Variants of a minibinder against the PA domain of SBT5.6

The starting design was a 77-residue minibinder that laid a strand and its second helix against the protease-associated (PA) domain of the Arabidopsis thaliana subtilisin-like protease SBT5.6. No binding was measured, and every structure and effect described here is a prediction.

Target sequence: FAPLVYASNVVVPGIALNETSQCLPNSLKPELVSGKVVLCLRGAGSRIGKGMEVKRAGGAGMILGNIAANGNEVPSDSHFVPTAGVTPTVVDKIL

Starting design: MDLRLKRKQKRALARMMKLSGDDFEYVSIPDPASPEDLETLTDAVFPIMRMFVKEKEKKEFDRLVKEWKELQKLLDQ

Predicted complex (target, then binder):
């Protein structure tokens, strides 16, 4: 079963505590992300930008999770890495 | 490019997502997909989805993964 990491566990220093899960540009540590699937949460930044950051850091793919604060948005995104878009229920079970 | 094969592959993936529950809303695959992208799907994304499949439905999920892989081989020709 492939290595899955939660973005907040692999961020560079200095990322605000409420944004460590957001896969914001240049926020991920490549040495910890390389070859892995990254769980990113929606909230701040663009959804496509999160996939770009995962790819920049060497990640192999992304799980993009909605959180309750996201409301009724239904993302239908084309991402630069293989990505599964999931509801908060899946996010809760992964964490 | 064979549109019939692509449609069959998309249907197989849609059935896999349904077995994983309503909570997997979409799967995005780069186009064109690199060999690494395809490996990520088969070795990471599909196994993650499988974790959410009910035990009695896991055999059908595995059959769909096999179908998806066979269709990919045909598309690669």
């Amino acid at each position: 079963f492939a290595p899955l990491v939660y973005a907040s566990n692999v961020v560079v220093p200095g990322i605000a505590l409420n944004e460590t899960s957001q896969c914001l540009p240049n926020s991920l540590k490549p040495e910890l992300v390389s070859g892995k699937v990254v769980l990113c949460l929606r909230g701040a930044g663009s959804r496509i930008g999160k996939g770009m950051e995962v790819k920049r850091a060497g990640g192999a793919g992304m799980i993009l999770g909605n959180i309750a604060a996201n409301g009724n948005e239904v993302p239908s995104d084309s991402h630069f890495v293989p990505t599964a878009g999931v509801t908060p229920t899946v996010v809760d079970k992964i964490l | 490019m064979d549109l019939r094969l692509k449609r069959k592959q998309k249907r197989a993936l849609a059935r896999m997502m349904k077995l994983s529950g309503d909570d997997f809303e979409y799967v995005s695959i780069p186009d064109p997909a690199s060999p690494e992208d395809l490996e990520t799907l088969t070795d990471a994304v599909f196994p993650i989805m499988r974790m959410f499949v009910k035990e009695k439905e896991k055999k059908e999920f595995d059959r769909l993964v096999k179908e998806w892989k066979e269709l990919q081989k045909l598309l690669d020709q």

Backbone hydrogen bonds joined binder D23, E25, Y26 and S28 to the target stretch from T83 to T87. Binder F24 rested against target A84, V86 and V90, while the second helix reached from target A60 and P82 to V90 and K93. Each candidate was built on and compared with the best design so far, called the current lead.

1. E25Y/S28Q left predicted binding about the same. Binder Y25 kept the backbone bond to target G85 and added hydrogen bonds to G71 and N72, whereas Q28 gave up the serine's contacts with target H79. Gain and loss may have offset each other, and neither mutation was kept.

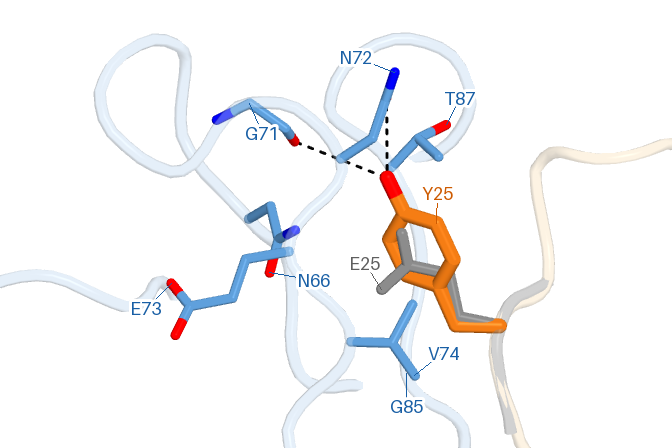
E25Y, with the old side chain in gray, the new in orange and target residues, including G71, N72 and G85, in blue. Here and below, any dashes link polar atoms that lie close in one sampled model; the description keeps to bonds found in a majority of the models.

2. D37I ranked worse and was dropped. Both side chains touched target P82 from the binder's second helix. Binder Y26 lost its hydrogen bond to target H79, but that had also happened in candidate 1, so the contacts offered no clear explanation.

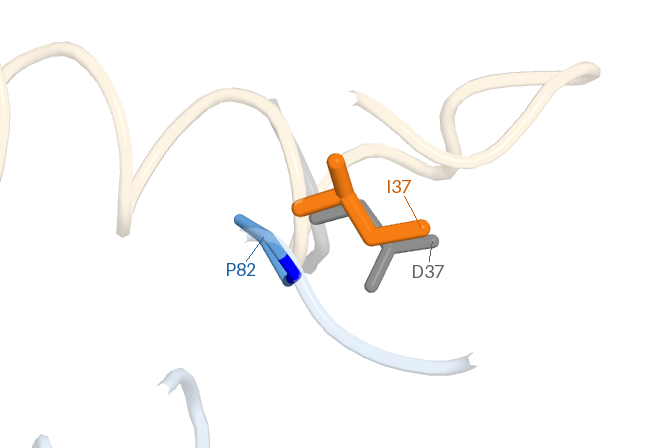
D37I beside target P82.

3. Y26R/V27F/F52W was predicted to impair binding severely and was discarded. In the current lead, binder Y26 had bonded to target H79 and G85, V27 had grazed T83 and A84, and F52 had lain against V90 and K93. The mutant could not be placed reliably on the target, leaving the cause unresolved.

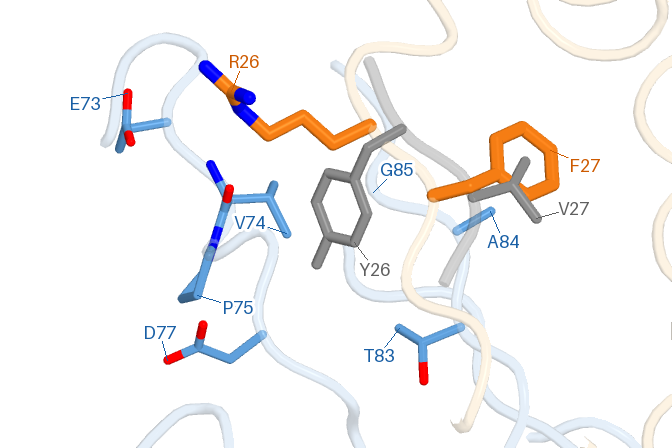
Y26R and V27F, with target P75, T83, A84 and G85.

4. With D23E/T40R, predicted affinity fell. In the binder loop, E23 reproduced the aspartate's contacts with target T87, T89 and V90, while on the helix R40 bonded to the backbone of target G59 instead of A60. These modest changes did not single out either mutation, and the starting design stood.

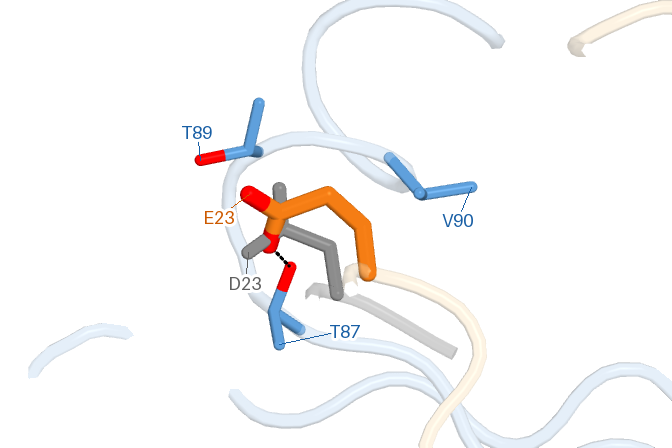
D23E near target T87, T89 and V90.

5. S28Q/M51I ranked level with the current lead and was not retained. Binder Q28 exchanged the serine's bonds to the backbone of target D77 and H79 for another hydrogen bond to H79, still pairing with T83. Binder I51 touched target F1 as methionine had, consistent with one nonpolar side chain standing in for another.

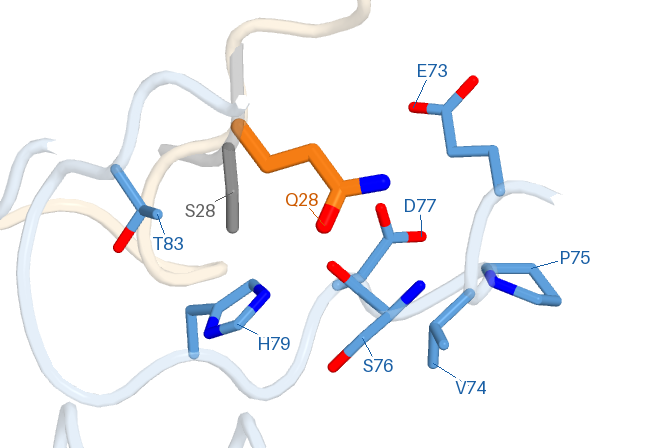
S28Q among target S76, D77, H79 and T83.

6. Y26E/L41F gave stronger predicted binding. Binder E26 lost the tyrosine's contacts with target P75 and H79, but touched S76 and preserved the backbone bond to G85. Where binder L41 had reached only target P82, F41 also covered T83 and A84. The broad ring plausibly seated the helix better on the target strand, although this pair alone could not assign credit. Both mutations entered the current lead.

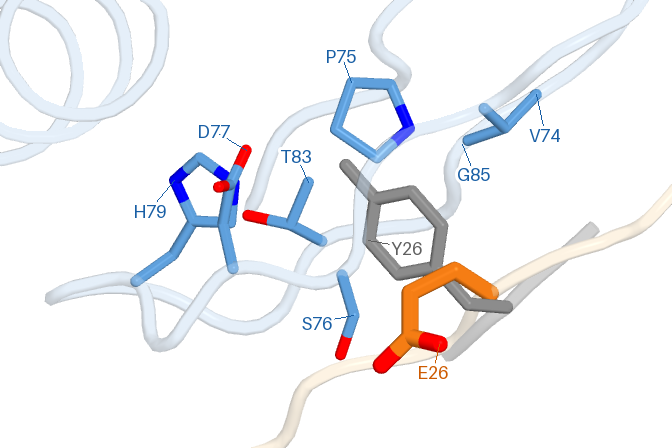
Y26E alongside target P75, S76, H79 and G85.

7. D37F/P47Y made little difference to predicted affinity. Binder F37 extended the aspartate's contact with target A60 to G35 and G59, and Y47 reached target F1, where proline had lacked a steady partner. Extra aromatic contact was apparently not enough in itself, and the pair was set aside.

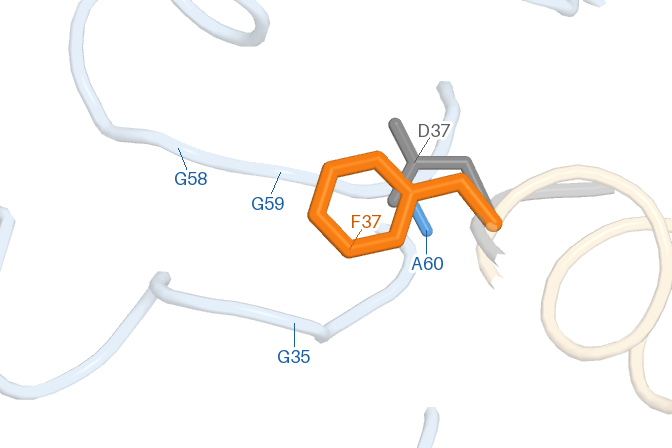
D37F next to target G35, G59 and A60.

8. After E25N/M51D, the ranking was essentially unchanged. Binder N25 stayed against target V74 but lost the hydrogen bonds to V74 and G85, while D51 added a salt bridge to methionine's contact with target K93. The charge pair may have compensated for poorer strand pairing. Neither mutation was carried forward.

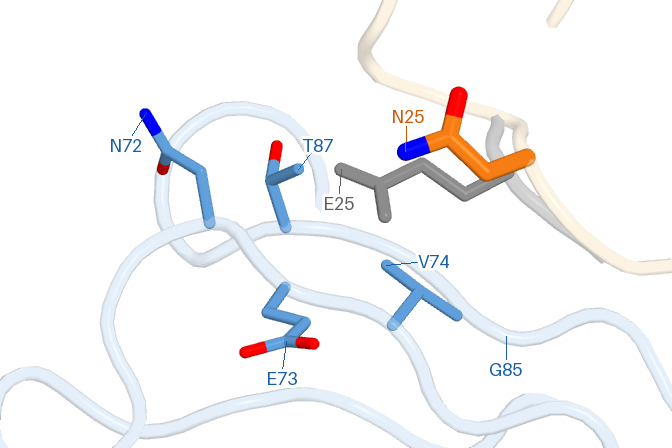
E25N with target N72, V74 and G85.

9. The reversion F41L ranked far worse. Leucine held no steady target contact in place of the ring's hold on target P82, T83 and A84, and binder S28 switched hydrogen-bond partners. Because E26 remained, this comparison isolated the value of F41, which probably anchored the helix. The current lead kept its phenylalanine.

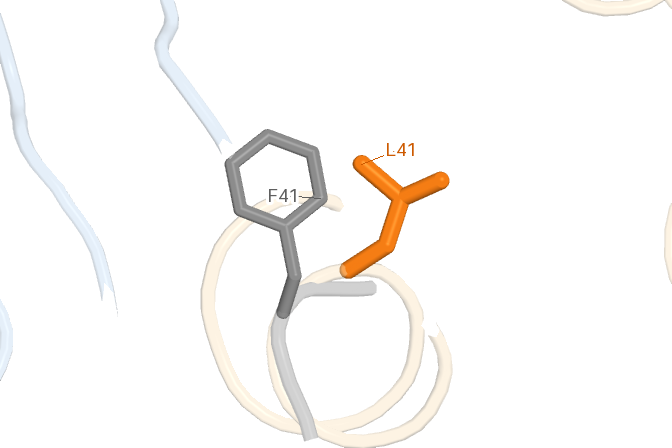
F41L, with the old binder laid onto the new pose and no target residue close enough to draw.

10. D23E, this time alone, was predicted to improve binding and joined the current lead. Binder E23 preserved both hydrogen bonds to target T87 but leaned on T89 rather than T87 and V90, and neighboring F24 gained contact with target A84. The extra methylene may have let the loop settle better at the start of the target helix. In candidate 4, either T40R or the different background could have hidden this benefit.

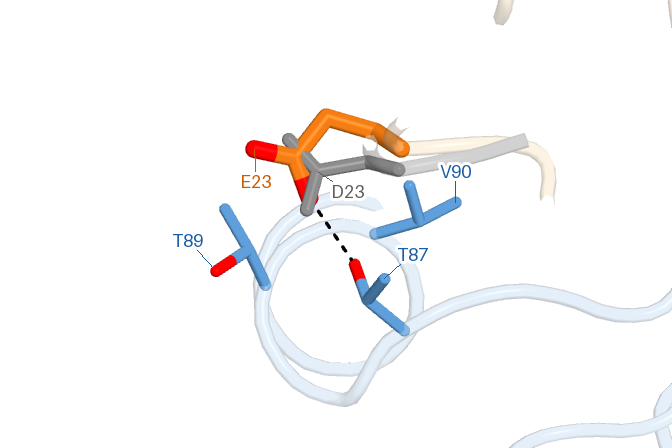
D23E beside target T87, T89 and V90.

11. Predicted affinity rose slightly with S28T/D37N/A44V, and all three were carried forward. Binder T28 kept the backbone pairing with target T83 and touched H79 instead of bonding to it, while N37 stayed on target A60. Binder V44 extended alanine's contact with target V37 to P3 and L4. Fuller coverage of that nonpolar patch was a plausible contribution, but no mutation was tested separately.

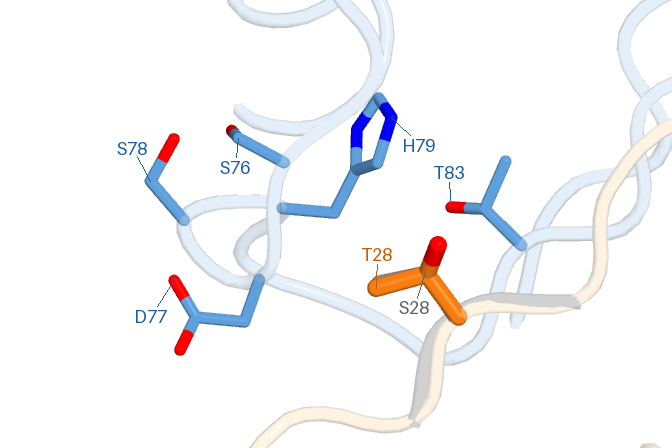
S28T near target D77, H79 and T83.

12. E23D weakened predicted binding, so glutamate stayed. The shorter binder residue retained both hydrogen bonds to target T87 but withdrew from T89 toward T87 and V90. This mirrored candidate 10 and, since the charge was unchanged, suggested that reach mattered here.

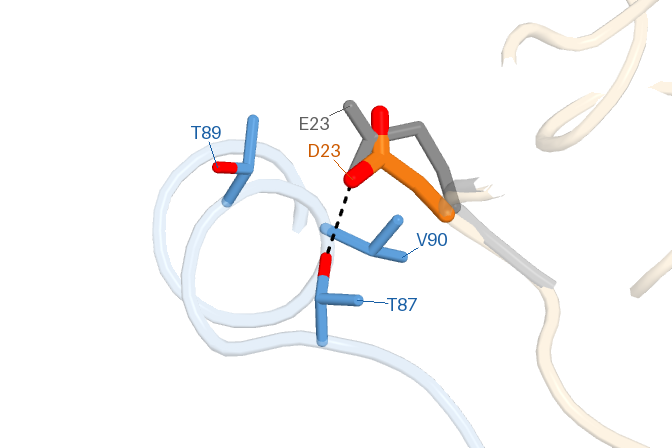
E23D with target T87, T89 and V90.

13. S20A/T40R/D76N had no appreciable effect on the ranking and was not adopted. Binder positions 20 and 76, in the first and third helices, had no lasting target contact before or after. Binder R40 kept threonine's contact with target A60 and added G35. Arginine thus seemed tolerable here, which cautioned against blaming it alone for candidate 4.

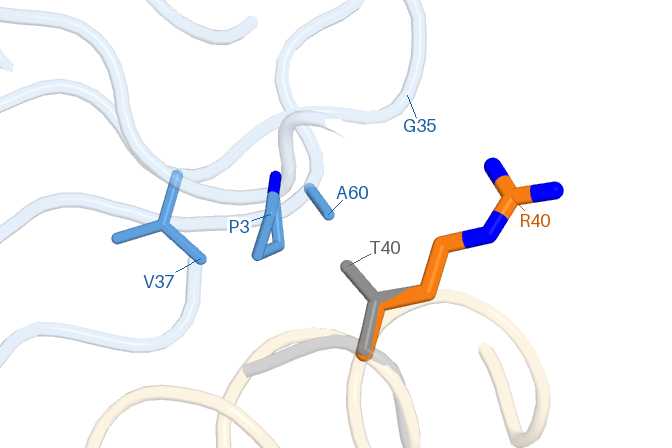
T40R among target P3, G35, V37 and A60.

14. With F24T/N37I, predicted affinity fell sharply, and the current lead stood. Binder F24 had spanned target A84, V86 and V90, but T24 reached only V86, and adjacent E25 lost its backbone bond to target G85. Binder I37 added target P82 to the contact with A60. Removing the ring from a hydrophobic surface was a likely cause, though isoleucine at 37 had also ranked worse on its own.

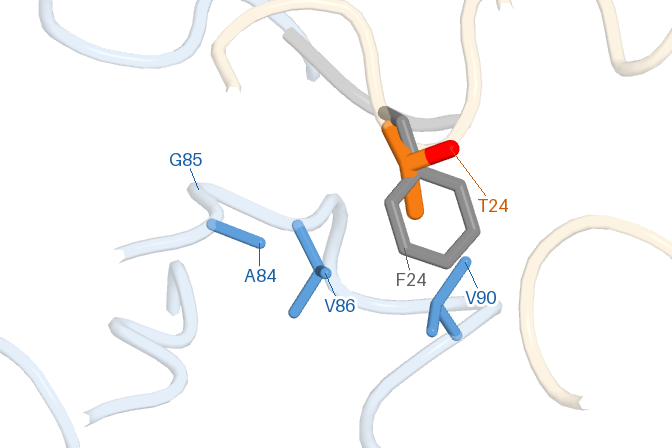
F24T against target A84, G85, V86 and V90.

15. V27R/P30W/T40S made predicted binding much weaker and was rejected. The binder shifted on the target, with R27 leaving valine's partner, target A84, for P75, S76, D77 and T83. Binder W30 lost proline's seat on target F80, V81 and P82, S40 only brushed A60, and E26 no longer paired with target G85. The two bulky replacements may have displaced the strand, but the mutations were not separated.

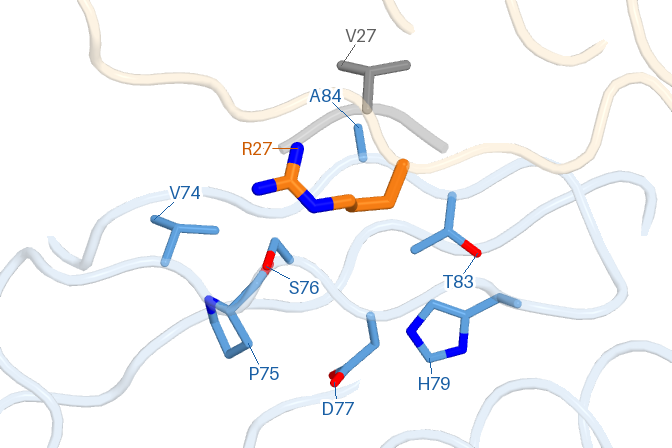
V27R with target P75, S76, D77, T83 and A84.

16. K54P ranked about the same as the current lead and was not kept. Neither lysine nor proline engaged the target steadily from this binder loop, which probably explained the indifference.

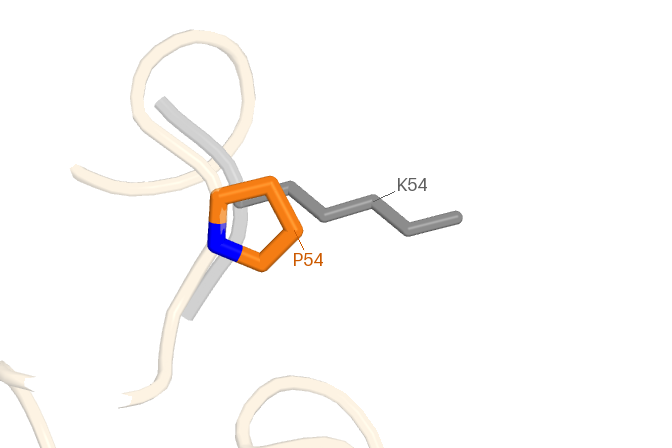
K54P, with no target residue near enough to be drawn.

The best design overall was candidate 11, which carried D23E/Y26E/S28T/D37N/L41F/A44V. It ranked far better than the start, and its interface was predicted with confidence.

Final design: MDLRLKRKQKRALARMMKLSGDEFEEVTIPDPASPENLETFTDVVFPIMRMFVKEKEKKEFDRLVKEWKELQKLLDQ

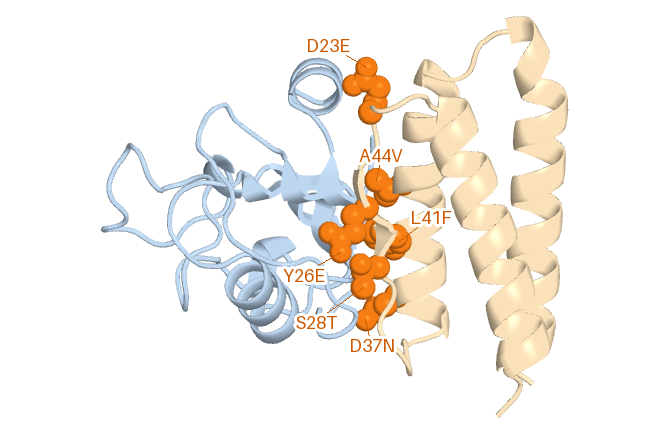
The whole final complex, with the target in pale blue, the binder in pale orange and side chains that differ from the start as orange spheres.

For this target, the predictions favored a binder whose backbone paired with target T83, G85 and T87, supported by nonpolar side chains. The clearest preferences were phenylalanine at binder position 41, covering target P82 to A84, and glutamate rather than aspartate at 23, reaching target T89. Evidence from combined mutations also supported an aromatic ring at binder 24, compact valine and proline at 27 and 30 and, more tentatively, valine at 44. In the final model, binder E26 formed a salt bridge with target R47, and binder I48, M51 and F52 lined the target helix, though their individual worth was not established.

The predictions disfavored shrinking binder F41, placing isoleucine at 37, and combinations that removed the F24 ring or put bulky residues at 27 and 30. Added contacts around binder positions 25, 37, 40 and 47 brought no net gain in the combinations tried, so a close fit over the target's paired strand appeared to matter more than a wider interface.